Side-chain replacements in a nanobody against an MmcQ/YjbR family protein

The starting design is a 126-residue nanobody modelled with all three CDR loops against an MmcQ/YjbR family DNA-binding protein from the Rhizobium/Agrobacterium group. All structures and changes in binding described here come from computation, not experiment. Residues are numbered sequentially along each chain, without an antibody numbering scheme.

Target sequence, possibly one domain of the protein: MTDSVDTIYARLKRLSAEANLPGVEESTSYGNPALKVGGKSFVAVKNNETVVLSVSIDDKERLIEMAPDIYYQTDHYVGWPSLPLRAGEISDAELKERLIGAWRFRAPKKLAARFQG

Starting design: DVQLVESGGGLVQAGGSLRVSCAASGRTRDIAVMGWFRQAPGKEREFVAAIVWITGSTYYADSVKGRFTISRDSAKNTVYLQMNSLKPEDTAVYYCAADFYFDENYVYNEDDYDYWGQGTQVTVSS

Co-folded model of the target and the binder:
């Protein structure tokens, strides 16, 4: 089965809904399908293989070290709190956890404080 | 979290120069953009300048273009605002701001910055 941008985006929307993430809006980020909270993108579909997550630099480094088959970066992403991942290598359970973390990273503080996920 | 501390404010004569600094501490690795806003007595806080941390790209309010220069020292997690050709209307409290998110459409609006310093007073006399 070959993934597509639309299939990956549907997966992100489904997992975000399953996690009950409040305030999530569909949008675009630099022309890519994205999910936003408080006007800020926390995840986007880069292409038919790659999802880009918003994460802290410390978390990015840890994830790449622990699971380089899933998480990586190119020179373009060095220094940014943005983490490419291979959509075909990550389980739904792990991706849901990453989506919660990314949402929390970008969410307005008042909204994040009320969320119990 | 991020803590921002401004310094370098003071009294200067019109036509003079002044440099203000903002040192960041805490979760500084996650900073994507830092900037300066100012608030004159009885006025709304307004955008002055911003710098994108990774690229060094800069943005300026029209009122300060050609007179003010924003720069950064990555090793010290510090942003600078060099203010030249100062005018009495530049008198204000200058606030440092920072955020973990950068989008060129969001750089000008104070509501898009999560972290703020306490401000430093700049007074330009006639």
């Amino acid at each position: 089965m070959t993934d597509s941008v639309d299939t990956i985006y549907a997966r992100l929307k489904r997992l975000s809904a399953e996690a009950n993430l409040p305030g999530v809006e569909e949008s675009t980020s630099y022309g890519n399908p994205a999910l936003k909270v408080g006007g800020k993108s926390f995840v986007a579909v880069k292409n038919n293989e790659t999802v880009v997550l918003s994460v802290s630099i410390d978390d990015k480094e840890r994830l790449i070290e622990m699971a380089p088959d899933i998480y990586y970066q190119t020179d373009h992403y060095v220094g940014w709190p943005s983490l490419p991942l291979r959509a075909g290598e990550i389980s739904d359970a792990e991706l849901k956890e990453r989506l919660i973390g990314a949402w929390r990273f970008r969410a307005p503080k008042k909204l994040a404080a009320r969320f119990q996920g | 979290d991020v803590q921002l501390v401004e310094s370098g404010g003071g009294l200067v004569q019109a036509g003079g120069s002044l440099r203000v600094s903002c040192a960041a501490s805490g979760r500084t690795r996650d900073i994507a953009v830092m900037g300066w806003f100012r608030q004159a007595p009885g006025k709304e806080r307004e955008f002055v300048a911003a710098i994108v941390w990774i690229t060094g790209s800069t943005y300026y309010a029209d009122s300060v273009k050609g007179r003010f220069t924003i720069s950064r020292d990555s090793a010290k997690n510090t942003v600078y605002l060099q203010m030249n050709s100062l005018k009495p209307e530049d008198t204000a409290v200058y606030y440092c701001a920072a955020d973990f998110y950068f989008d060129e459409n969001y750089v000008y609006n104070e509501d898009d910055y999560d972290y703020w310093g306490q401000g430093t007073q700049v007074t330009v006399s006639s």

In CDR1, Arg29 lies against target Ile57 and forms salt bridges with target Asp58 and Glu61. Binder Asp30 touches target Ser56 and Phe105 and hydrogen-bonds to the backbone of Ile57. From CDR2, Val52 and Ile54 rest on the target loop carrying Trp80, as does Phe102 from CDR3. Elsewhere in CDR3, Asp99 and Asp114 pair with target Lys40, Phe100 meets target Phe105 and Arg106, Tyr101 lies among target Lys40, Ser41 and Arg106, and Tyr115 touches target Lys109.

Each mutant carries one replacement and is compared with the reference, the best design up to that point. The starting design is the first reference.

The first mutant, Tyr106→Trp in CDR3, is predicted to be detrimental to binding. Neither the tyrosine nor the tryptophan keeps a stable contact with the target, so the contacts do not explain the loss. The larger ring may be harder to accommodate in the loop. Tyr106 stays.

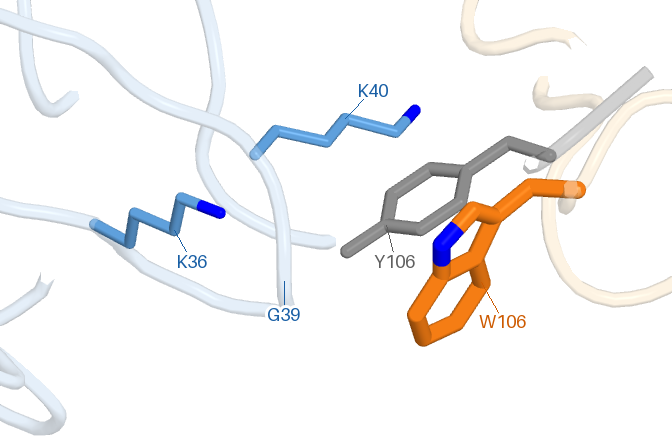
Tyr106→Trp near target Lys36, Gly39 and Lys40, with the old side chain in gray, the new one in orange and target residues in blue. Each close-up shows one of several predicted models, with close polar atoms joined by dashes; the description keeps to bonds found in a majority of the models.

When Phe100→Arg is tried in CDR3, binding to the target rises in the model. The phenylalanine lies against target Phe105 and hydrogen-bonds through its own backbone to target Arg106. Arginine keeps these interactions and adds a side-chain hydrogen bond to the backbone of Phe105. Its long aliphatic stem can stand in for the ring while its guanidinium tip donates to a carbonyl oxygen, which probably accounts for the gain. This mutant becomes the reference.

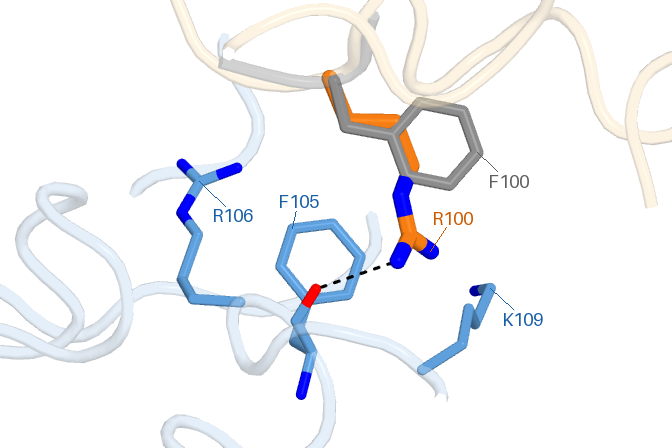
Phe100→Arg beside target Phe105, Arg106 and Lys109.

With Tyr101→Lys in place in CDR3, predicted binding falls sharply. The tyrosine fits against target Lys40, Ser41 and Arg106, and its hydroxyl hydrogen-bonds to the backbone of Ser41. The mutant cannot be placed reliably on the target, so its contacts are unknown. Removing a flat, rigid ring and putting a positive charge between basic residues are both plausible causes. Tyr101 is retained.

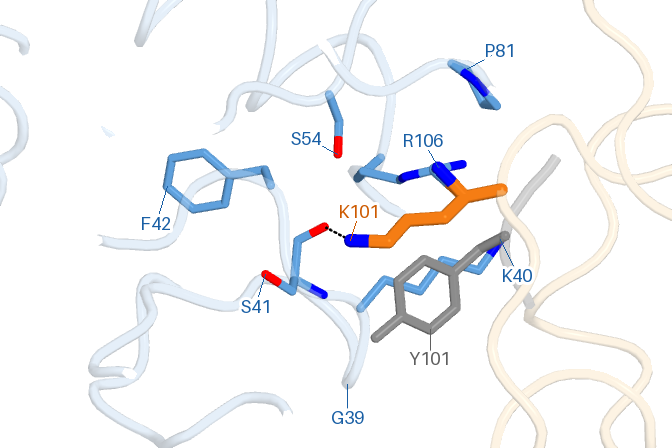
Tyr101→Lys with the surrounding target residues, including Lys40, Ser41 and Arg106.

Modelled binding under Arg29→Lys, in CDR1, is severely impaired. Lysine still touches target Ile57 and pairs with Asp58, but the salt bridge to Glu61 disappears. Since the charge is unchanged, geometry is the likely cause: the longer arginine, with its broad guanidinium group, can span neighbouring carboxylates on this helix where a compact amine does not. The reference keeps Arg29.

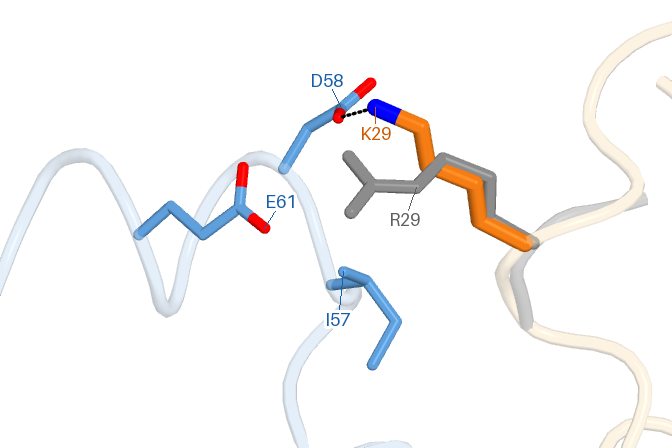
Arg29→Lys facing target Ile57, Asp58 and Glu61.

When introduced into the reference, Arg100→Leu greatly weakens predicted binding. Leucine preserves the contact with target Phe105 and the main-chain hydrogen bond to target Arg106, but has no polar group to offer the Phe105 backbone. This suggests that hydrophobic contact alone does not make the most of the position. The replacement is not adopted.

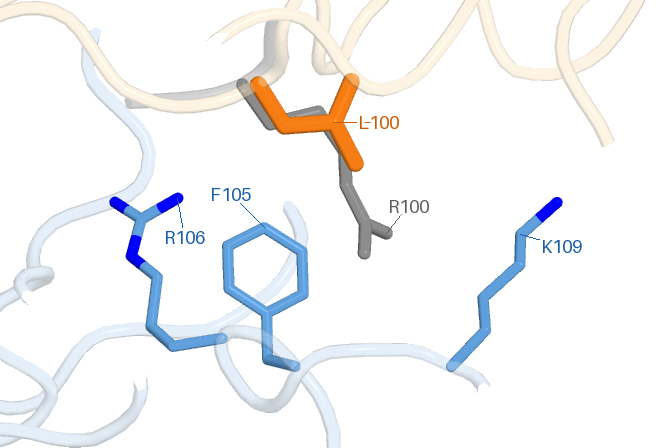
Arg100→Leu beside target Phe105, Arg106 and Lys109.

As for Glu104→Asp in CDR3, the binder is expected to bind about as well as before. Neither residue makes a lasting contact with the target, and shortening an acidic side chain away from the interface leaves the charge intact. The reference is unchanged.

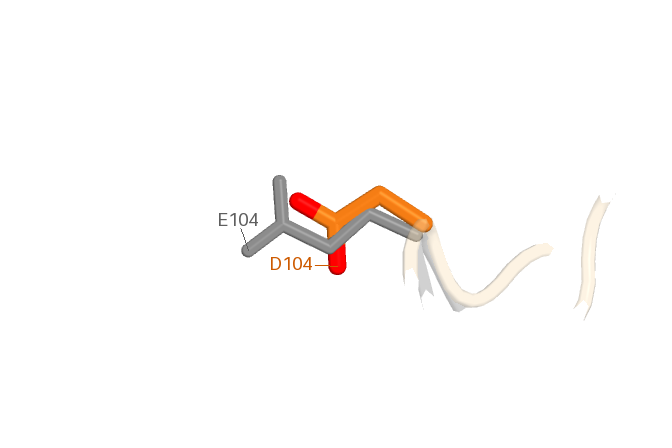
Glu104→Asp, with no target residue close enough to be drawn.

The Phe102→Tyr mutant, also in CDR3, is computed to be inconsequential for binding. Either ring rests against target Trp80, and the added hydroxyl gains no hydrogen bond to the target. The aromatic surface that the residues share appears to be what the contact uses. Phe102 remains.

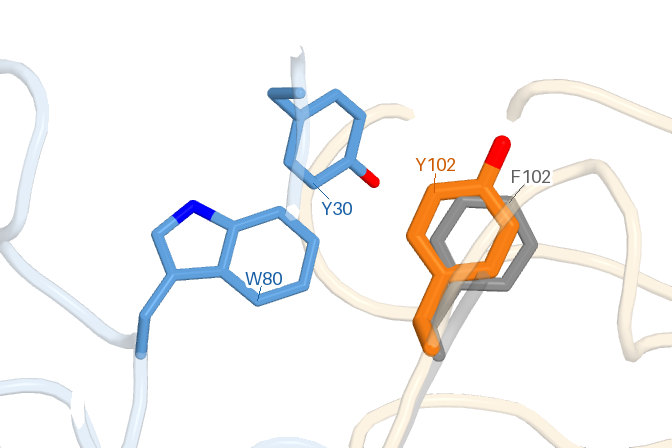
Phe102→Tyr near target Tyr30 and Trp80.

When Tyr106→Gln is tried, the model shows binding rising. In the current reference, unlike the starting design, binder Tyr106 touches target Gly39 and hydrogen-bonds to its backbone. Glutamine keeps the hydrogen bond and gives up the packing, so no added contact explains the gain. Taken with the earlier tryptophan mutant, the result hints that a slim, flexible polar residue suits this spot better than a bulky ring. Gln106 joins Arg100 in the reference.

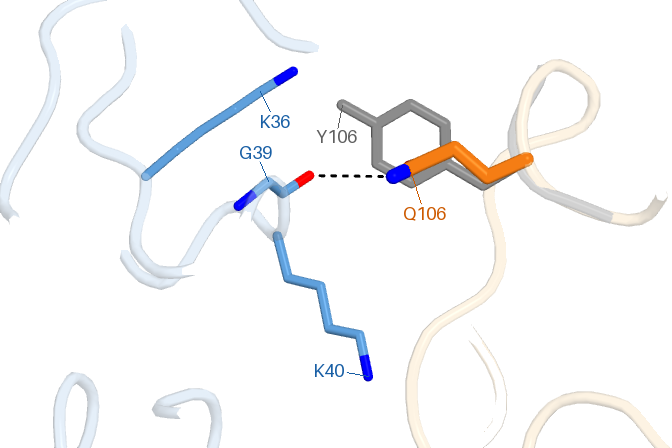
Tyr106→Gln near target Lys36, Gly39 and Lys40.

With Arg100→Asn in place, computed binding falls. Asparagine maintains the contact with target Phe105 and the main-chain bond to target Arg106, but loses the hydrogen bond to the Phe105 backbone. Its amide can act as a donor, yet probably sits on too short a side chain to reach. Arg100 stays.

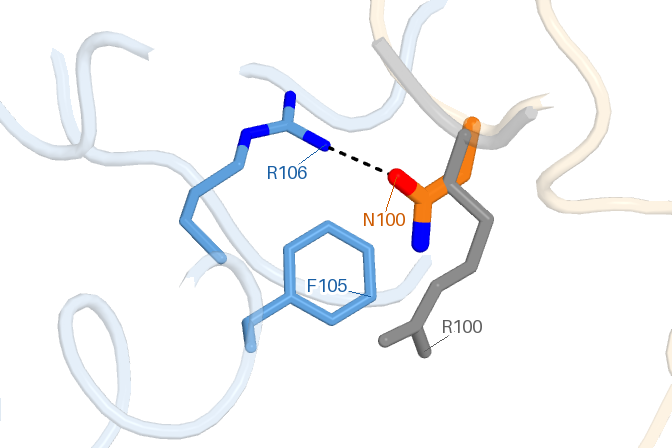
Arg100→Asn beside target Phe105 and Arg106.

Predicted binding under Arg100→Phe, which restores the starting residue, is impaired. The ring again meets target Phe105 and the main-chain bond to target Arg106 persists, while the side-chain hydrogen bond is lost. The preference for arginine thus holds with Gln106 present, and the reference keeps it. Leucine, asparagine and phenylalanine all lack the same bond, although the contacts do not show why leucine costs the most.

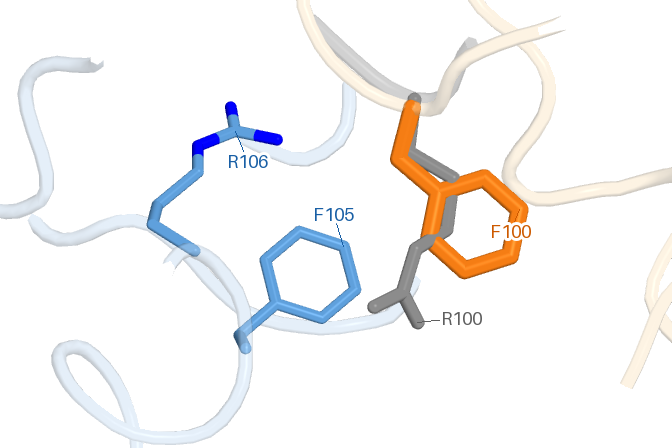
Arg100→Phe beside target Phe105 and Arg106.

Introduced again, now alongside Gln106, Phe102→Tyr has no appreciable effect on modelled binding. The contact with target Trp80 is the same for either ring, and the hydroxyl again finds no partner on the target. Phe102 is carried forward.

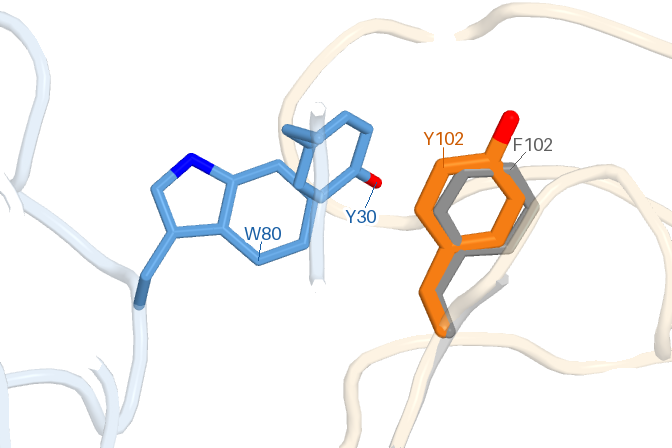
Phe102→Tyr in the Gln106 background, near target Tyr30 and Trp80.

As for Tyr101→Trp, the binder ends up binding worse in the prediction. Tryptophan still lies against target Lys40 and Arg106, but loses both the contact with Ser41 and the hydrogen bond to its backbone. Binder Gln106 also loses its bond to target Gly39. The indole seems to preserve part of the ring's role, while its greater width and lack of a hydroxyl may unsettle the surrounding loop. Tyr101 stays.

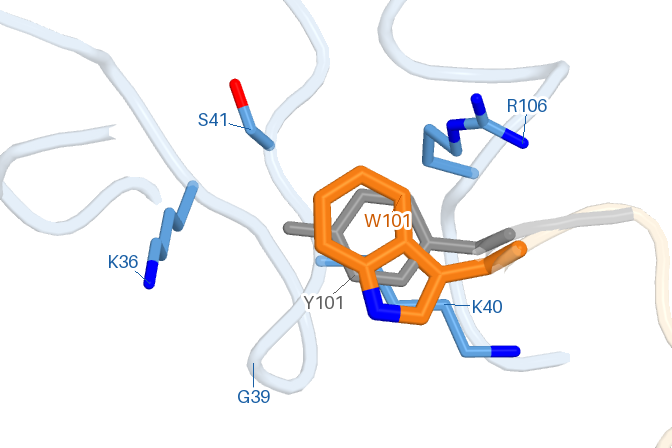
Tyr101→Trp among target Gly39, Lys40, Ser41 and Arg106.

The Tyr101→Thr mutant is predicted to be strongly detrimental. As with lysine, no dependable bound arrangement emerges, so new contacts cannot be assigned. Threonine has a hydroxyl but is probably too short to carry it to target Ser41 or to fill the space between Lys40 and Arg106. Because it is uncharged, repulsion cannot explain every large loss here, and the missing aromatic ring is the likelier common cause. The reference is unchanged.

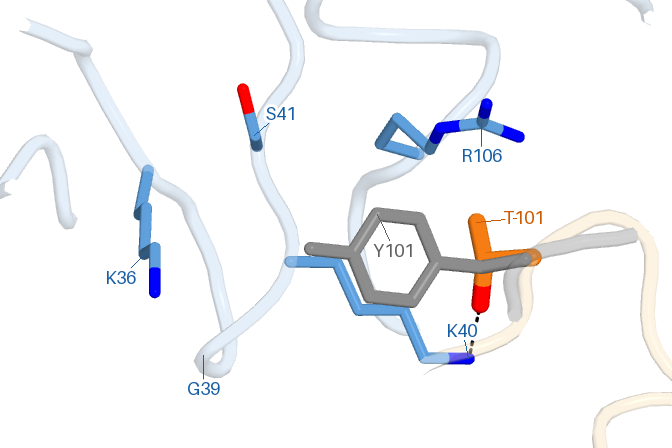
Tyr101→Thr among target Gly39, Lys40, Ser41 and Arg106.

When Asp112→Met is tried in CDR3, modelled binding rises. In the reference, the aspartate hydrogen-bonds to target Lys40 through its main chain, with no salt bridge. Methionine keeps that bond and adds packing against the lysine, although binder Gln106 loses its hydrogen bond to target Gly39. With binder Asp99 and Asp114 already pairing with the charge of Lys40, covering its hydrocarbon stem may be worth more than another nearby carboxylate. This mutant becomes the reference.

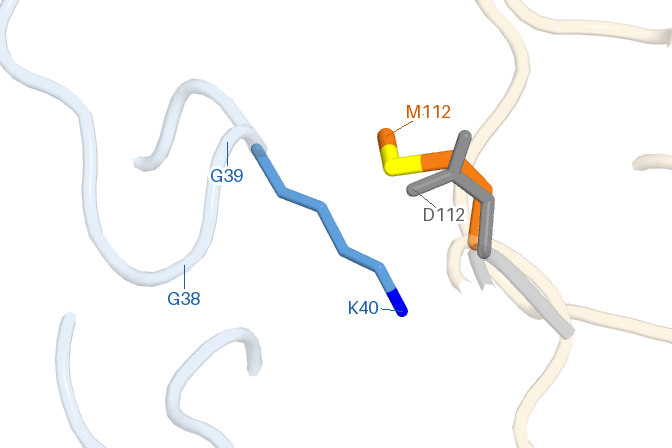
Asp112→Met near target Gly38, Gly39 and Lys40.

With Ile54→Pro in place in CDR2, predicted binding rises. Proline touches target Gly79 and Trp80 just as isoleucine does, so the contact partners do not explain the difference. Proline restricts the backbone and often sits well against aromatic side chains, and either property could contribute. The replacement is kept.

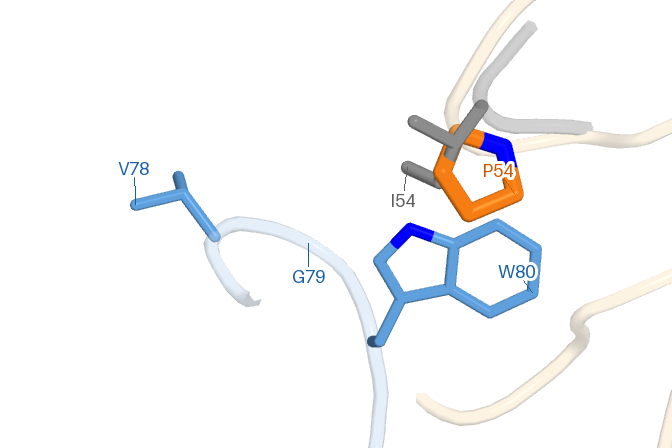
Ile54→Pro against target Val78, Gly79 and Trp80.

The best design overall combines Ile54→Pro, Phe100→Arg, Tyr106→Gln and Asp112→Met. It is predicted to bind far better than the starting design, and its interface is modelled with confidence. In that model binder Ala32 also touches target Trp80 and binder Asp30 reaches target Pro81, while Gln106 and Tyr115 hold no stable target contact.

Final design: DVQLVESGGGLVQAGGSLRVSCAASGRTRDIAVMGWFRQAPGKEREFVAAIVWPTGSTYYADSVKGRFTISRDSAKNTVYLQMNSLKPEDTAVYYCAADRYFDENQVYNEDMYDYWGQGTQVTVSS

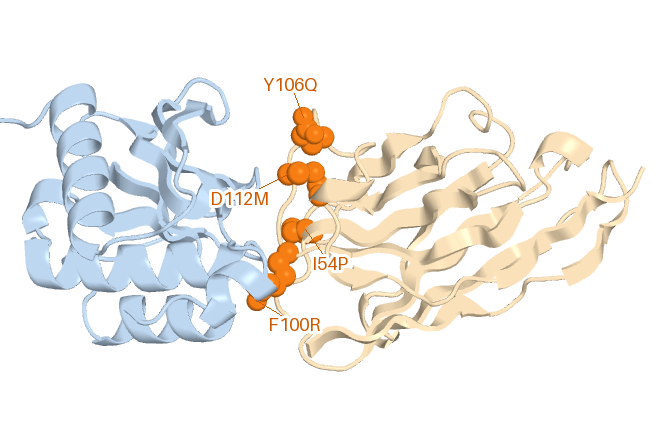
The whole final complex, with the target in pale blue, the binder in pale orange and the side chains that differ from the start as orange spheres.

The predictions favor a binder with arginine at position 29 to span target Asp58 and Glu61, arginine at 100 to lie against target Phe105 and bond to its backbone, and tyrosine at 101 to fit between target Lys40 and Arg106 while reaching Ser41. Around target Trp80 they favor proline over isoleucine at 54 and accept phenylalanine or tyrosine at 102. At target Lys40 they favor methionine at 112, alongside Asp99 and Asp114, whose salt bridges persist but are untested by replacement. At the periphery, glutamine is preferred at binder position 106, and either acidic residue serves at 104. The choices to avoid, by the same predictions, are lysine at 29, leucine, asparagine or phenylalanine at 100, tryptophan at 101 or 106, and especially a non-aromatic residue such as lysine or threonine at 101.